# Fitting a helical minibinder to an LprI-like protein

A surface that mixes hydrocarbon with charge poses an awkward problem: a binder must cover the greasy patches without stranding the polar groups beside them. Such a site, mostly helical, lies on this target, a lysozyme inhibitor LprI-like N-terminal domain-containing protein from Oxalobacteraceae. All structures and binding effects described here were predicted by computation, not measured in a laboratory.

Target sequence: MKMPHVLAGLLLVISGAAAAQDQALLQEALKDCDKNQLTMNVCASHRYTAADQILNQQYKKLMAQQDATGKQRLRDAQRAWIGFRDKDCLANTGLREESGSIWPLLHFSCLERHTVQRSEDLKVQACGMEGCAR

Starting binder, 91 residues in three helices: QQQQQQNQLTQQTIQLLTIAIFRFEQNAEEYPPKQIDEALKEVRRRQRFVQRELAAAEQRGDVIAEYQARQLKAALDRLENVLNELEKRKQ

Computed backbone of the complex, before any changes:
Amino acid sequence: MKMPHVLAGLLLVISGAAAAQDQALLQEALKDCDKNQLTMNVCASHRYTAADQILNQQYKKLMAQQDATGKQRLRDAQRAWIGFRDKDCLANTGLREESGSIWPLLHFSCLERHTVQRSEDLKVQACGMEGCAR
Amino acid sequence: QQQQQQNQLTQQTIQLLTIAIFRFEQNAEEYPPKQIDEALKEVRRRQRFVQRELAAAEQRGDVIAEYQARQLKAALDRLENVLNELEKRKQ
């Protein structure tokens, strides 16, 4: 299995100065998310990224509890859920080209809302009938 | 541990690509045509690589890797669209 070379990301496409610029933009937006449309968009994408990380952790936890049949069912369920979330957000917020500068805020907020809910659902499933012990 | 760290680094890459898209959209006039051309070439090279990684993740049933590859592809496609629009303006 090969590690993805895309970890170098966009920085290899442009320059190292651009990477520092993008990291600085993120850090400045986090200081005041409501300042303008750009900072709202950046902060929404950041909130979605954080929610996605939590979801991945919850998915791995539940997966580790499953036997082979349960693992396959959970993979299928998660794949279907990803498809549903993406289509639901498309229906609710349209495409970037169909909207103005507010689109990333709406899009990433929709993705975040679904992702937070899915994480909670998986957390409950990992607890079983006895409820969460931890 | 290795896989968890790899997944987190991939998520950070997707986040930085998203921020770069916002930067290009906001600062369209700051980029010389040659820089746009070079960025497009690299984006297209990365799209091909990510497409191969998506196929590999699907083959092994790795749902997290699969959807992360799809997110990377979507981010690269969005960046390509922005760069194509900037290229049209320089014409």

Each variant was built on the running best and compared with it. Replacements always refer to the binder, and the target's residues are marked as such.

## Helices 1 and 2

The first replacement was E38L, in helix 2, where the glutamate only grazed target V13. It was predicted to be tolerated, leaving the starting design in place. Leucine found no lasting partner, so the added hydrocarbon probably had little to cover.

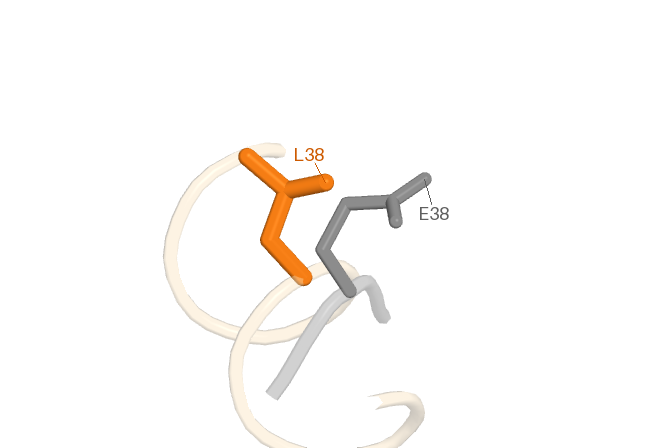
E38L, with no target residue near enough to draw; close-ups show old side chains in gray, new ones in orange and target residues in blue. Dashes in these pictures mark polar contacts in a single prediction; a bond that most other predictions lack is treated as absent in the text.

Next came R23W/A39S/E42T. R23 lay against target Q21 and formed a salt bridge with target D22, A39 brushed target V13 and I14, and E42 rested on target V13. Binding was predicted to stay about the same, and the variant was set aside. The binder shifted and W23 settled on target M3 and L10, perhaps offsetting the lost ion pair.

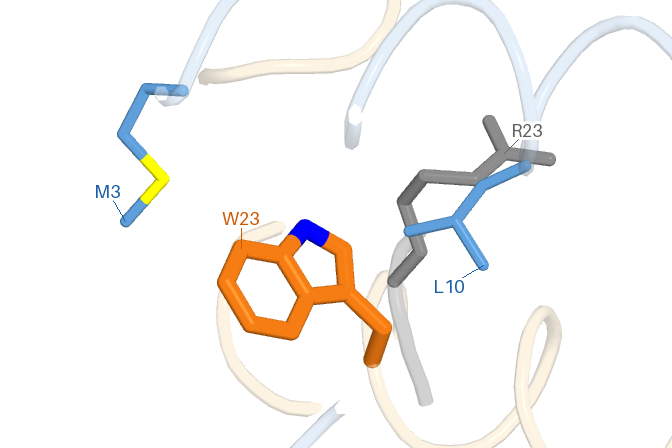
R23W with target M3 and L10.

I19N altered a helix 1 residue that packed against target D22, L25 and V42. This was predicted to be severely damaging, and no reliable binding arrangement emerged. An amide is costly to bury without hydrogen-bond partners, and this partly greasy patch likely needed a nonpolar side chain.

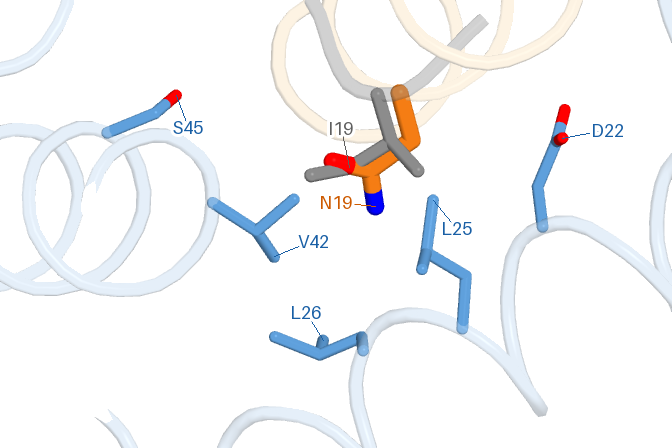
I19N with target D22, L25, L26, V42 and S45.

## The loop before helix 3 and the surrounding helices

G61D replaced a loop glycine that lay just within reach of target R75 and R79. It was predicted to improve binding and became the running best. The aspartate formed salt bridges with both arginines, which plausibly outweighed some helix 1 packing lost as the binder moved.

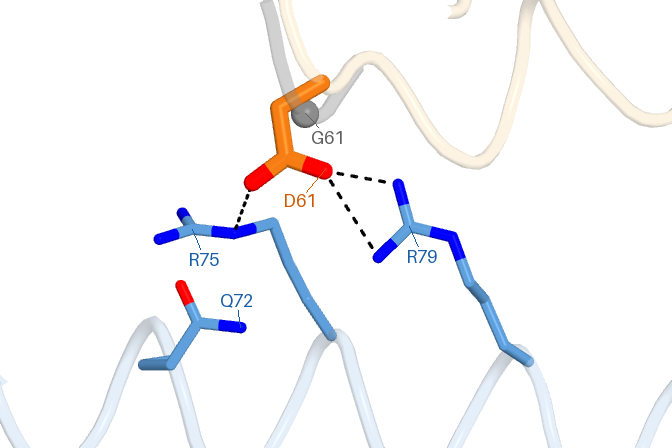
G61D with target Q72, R75 and R79.

In helix 2, R46L changed an arginine that skimmed the target's hydrophobic N-terminal stretch between A8 and V13. The replacement was predicted to be tolerated but was not kept. Leucine rested on target G9, apparently too small a contact to matter.

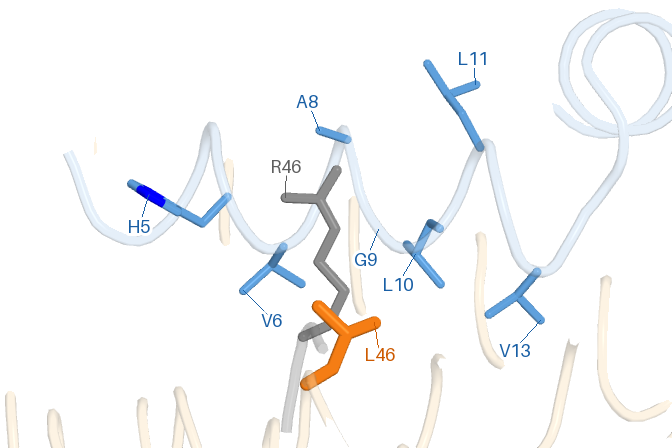
R46L with nearby target residues, including G9, L10 and V13.

I64M addressed helix 3, where isoleucine sat against target N56, Y59 and K60. Predicted binding hardly changed, so isoleucine stayed. Methionine kept target N56 and Y59 and traded K60 for L55 and Q78, suggesting room for more than one nonpolar shape.

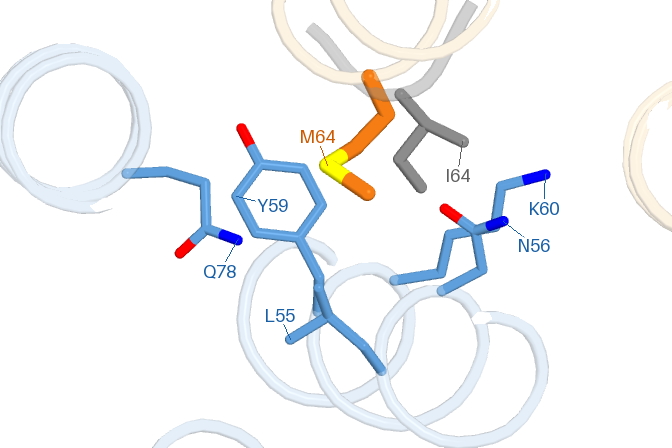
I64M with target L55, N56, Y59, K60 and Q78.

I21V/E66D shortened two side chains: I21 was in faint contact with target R96, and E66 paired with target R79. Together they were predicted to impair binding and were dropped. D66 retained the salt bridge, but the binder shifted and Q71 lost its hydrogen bond to target Y48. A shorter acid may have pulled helix 3 out of position, although the valine could also have been responsible.

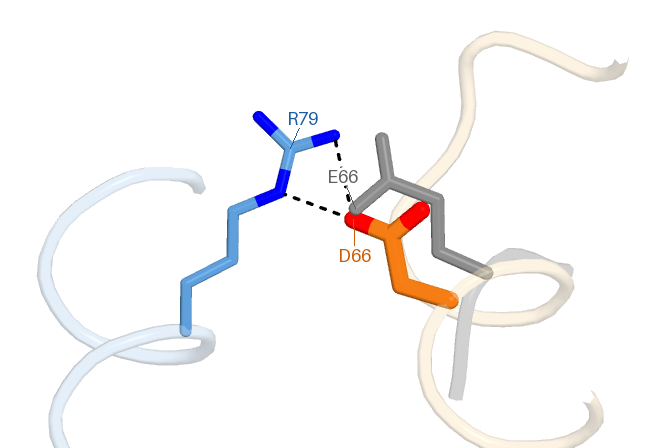
E66D with target R79.

Early in helix 1, Q8H replaced a glutamine that only brushed target Q53. The swap was predicted to be neutral and was not retained. Histidine made the same marginal contact, as might be expected at an interface's rim.

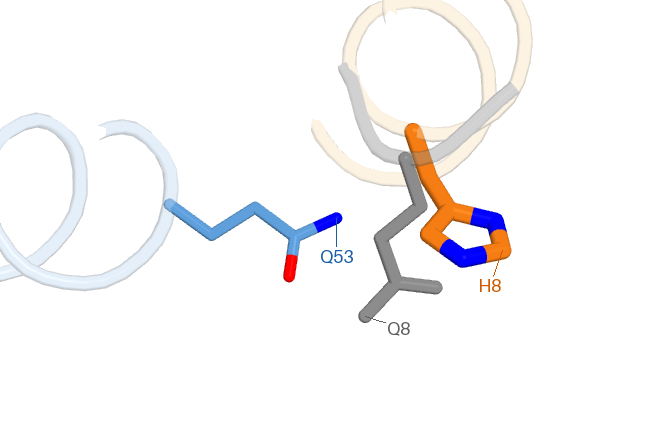
Q8H with target Q53.

A20G/F22Y/R46Q followed. A20 lightly touched target I14 and D22, F22 leaned on target L38, and R46 skimmed the N-terminal stretch. The combination was predicted to be damaging and was discarded. Y22 still met target L38 and Q46 reached target V6 and L10, while Y67 exchanged target D52 and N56 for Y48 and R85. Glycine may have weakened the helix, but no single replacement could be blamed.

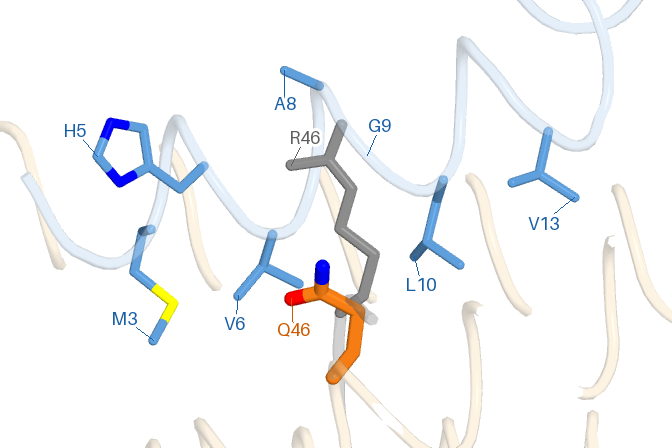
R46Q with nearby target residues, including V6, G9 and L10.

## The binder's N-terminus and helix 2

Q1D/F49Q changed the first residue and a helix 2 phenylalanine, neither of which held a steady target contact in the running best. The pair was predicted to be advantageous and was carried forward. Neither new residue engaged the target, though L79 gained packing on target I14. The contacts did not clearly explain the gain.

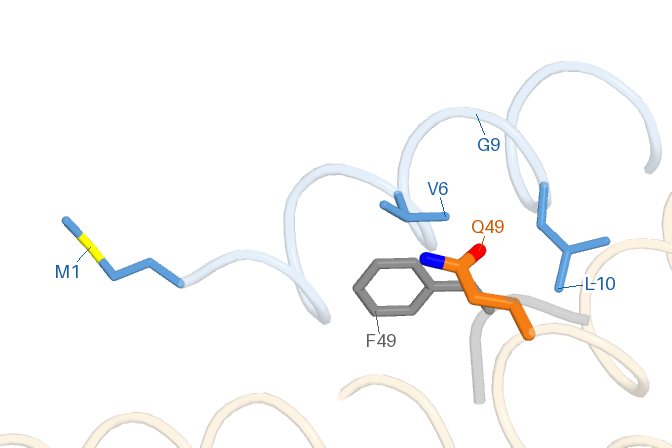
F49Q with target M1, V6, G9 and L10.

R46W placed a large ring where arginine now rested on target V6. It was predicted to be tolerated, and the running best stood. Tryptophan only grazed target D22. In the shifted complex, F22 gained target S45 and F108 while D61 lost target R75, changes that may have cancelled out.

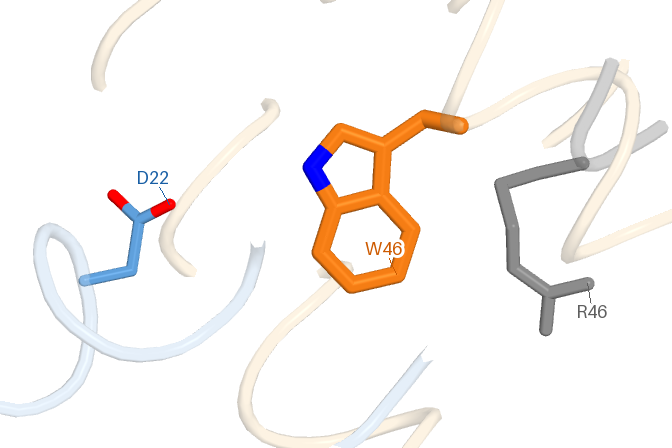
R46W with target D22.

A39E/E42K/E66S altered the charge at three positions. A39 had brushed target V13 and I14, E42 had packed on target L10 and V13, and E66 had paired with target R79. This variant was predicted to impair binding severely and was abandoned. E39 and K42 found no stable partners, S66 scarcely reached target R79, and D61 lost target R75. Weaker pairing with those arginines was a plausible cause, but it was not isolated.

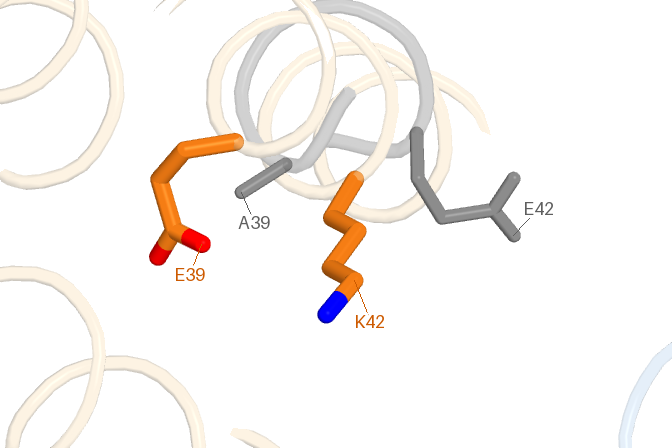
E42K and A39E, with no target residue near enough to draw.

## The middle of helix 1

I19V removed one carbon from a side chain then touching target D22, L26 and V42. Predicted binding improved, and this became the running best. Valine met target D22, L25 and L26, while Q15 gained packing on target S45 and H46, and D1 paired with target K60. Unlike asparagine, valine kept the patch nonpolar, and its smaller size may have let the helix seat better.

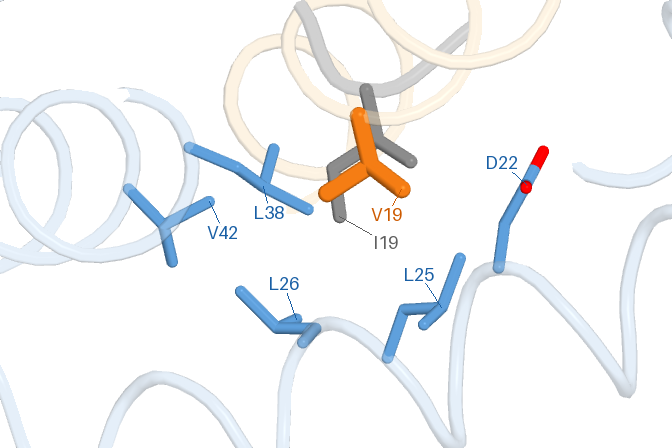
I19V with target D22, L25, L26, L38 and V42.

One turn away, Q15L replaced a glutamine that packed on target L26, S45 and H46 and hydrogen-bonded to target H46 and T49. Leucine was predicted to be tolerated but was not adopted. It packed against all four residues, so nonpolar contact seemingly made up for the hydrogen bonds.

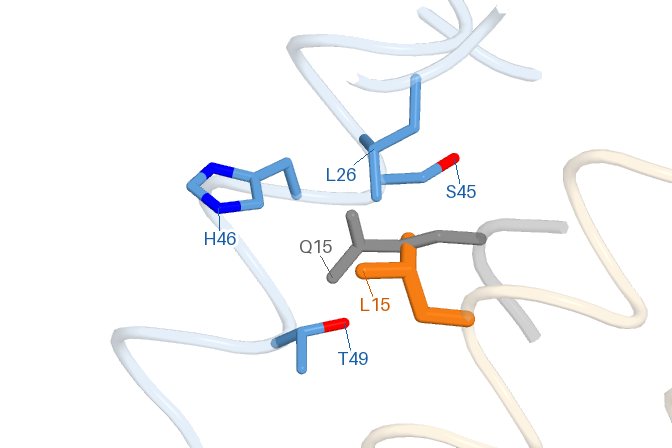
Q15L with target L26, S45, H46 and T49.

Q15L/R78A repeated that replacement and truncated a helix 3 arginine lying against target R96 and W103. The prediction was again for little change, and neither was kept. L15 packed as before, while A78 lost touch with the target. Since Q15L alone was also neutral, R78 probably contributed little.

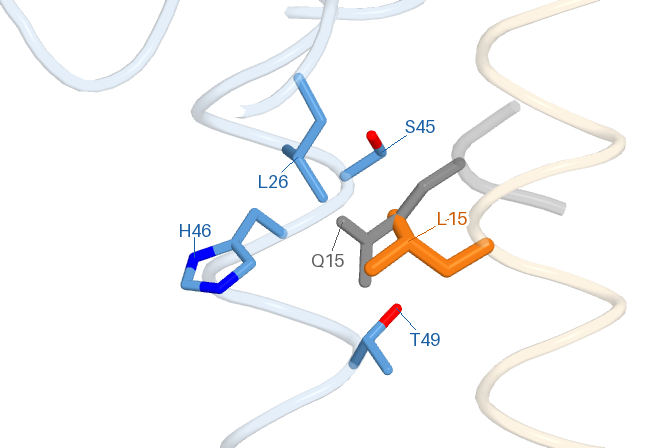
Q15L in the double variant, with target L26, S45, H46 and T49.

## Helix 2 and its neighbors

R46N shortened an arginine that by then packed on target G9. It was predicted to be damaging, so arginine remained. Asparagine made no steady contact, the binder moved, and D1 lost target K60. Given that leucine and tryptophan were tolerated earlier, this position may need some hydrocarbon bulk more than a charge.

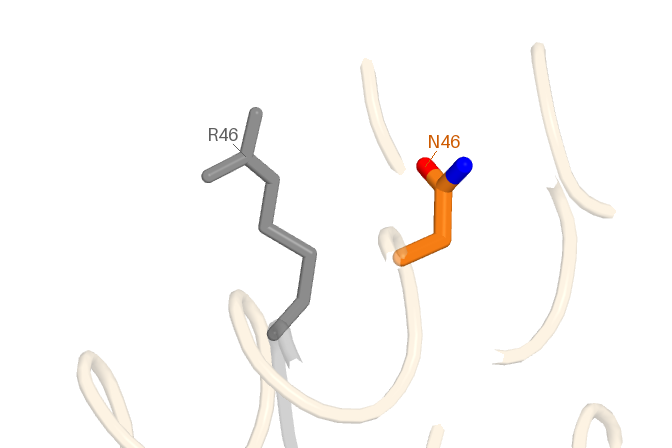
R46N, with no target residue near enough to draw.

V50I enlarged a helix 2 residue with no regular target contact. The extra carbon was predicted to impair binding and was rejected. I50 also stayed clear of the target, yet the binder shifted and Q15 lost packing on target S45 and H46. The effect may have passed through the binder's own fold.

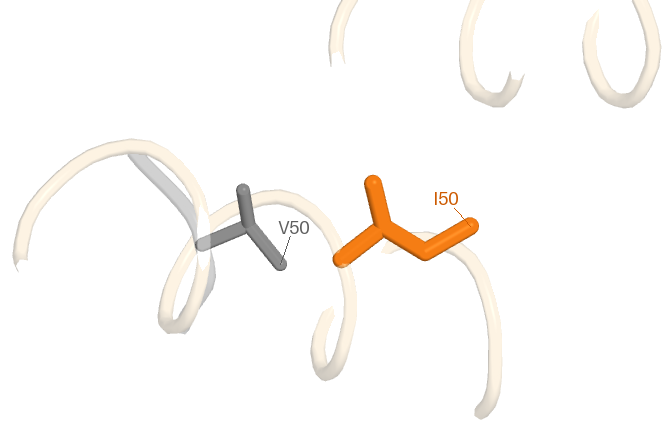
V50I, with no target residue near enough to draw.

## Helices 1 and 3

In L9Q/F22L/Y67D, L9 had no steady partner and F22 rested on target L38. Y67 had hydrogen-bonded to target D52 and N56 and packed on target D52 and I82. The trio was predicted to be advantageous and was kept. In a shifted complex, Q9 remained unengaged and L22 met target N41, V42 and P104. D67 held on to target I82 and paired with target R85, despite sitting near the like charge of target D52. The new packing or the salt bridge could have helped, but their effects were not separated.

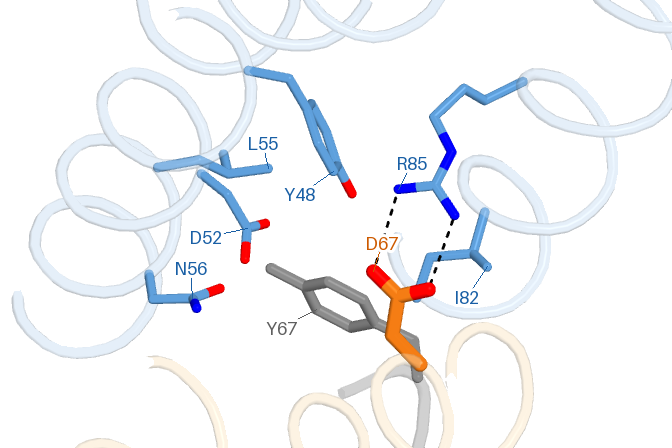
Y67D with target Y48, D52, L55, N56, I82 and R85.

## What the target asks of a binder

The overall best design carried Q1D/L9Q/I19V/F22L/F49Q/G61D/Y67D and was predicted, with a confidently modelled interface, to bind far better than the start.

Final sequence: DQQQQQNQQTQQTIQLLTVAILRFEQNAEEYPPKQIDEALKEVRRRQRQVQRELAAAEQRDDVIAEDQARQLKAALDRLENVLNELEKRKQ

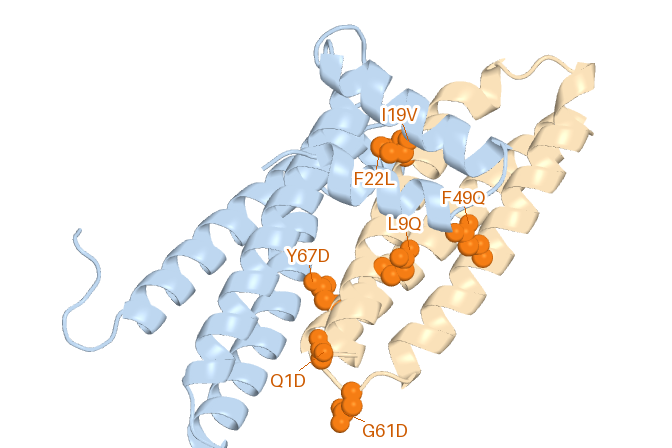
The final complex, with the target in pale blue, the binder in pale orange and side chains that differ from the start as orange spheres.

On helix 1, the predictions favor a compact nonpolar residue at binder position 19, against target D22 and L25, with valine the best tried. Nearby, T18 covered target F108, and L22 covered target V42 and P104. Polar residues flanked this patch: Q11 hydrogen-bonded to target D52 and Q53, and E25 paired with target R96. Position 15 accepted glutamine or leucine.

Around helix 3, the predictions favor acids facing the target's arginines. E66 paired with target R79 and D67 with target R85, though neither was tested alone. G61D helped by itself, although its salt bridges were no longer evident in the final complex. Isoleucine or methionine suited position 64, against target Y59.

The predictions argue against asparagine at binder position 19 or 46, against isoleucine at 50 and, less certainly, against shortening E66. Adding hydrocarbon at the fringe, at position 38 or 46, brought no predicted gain.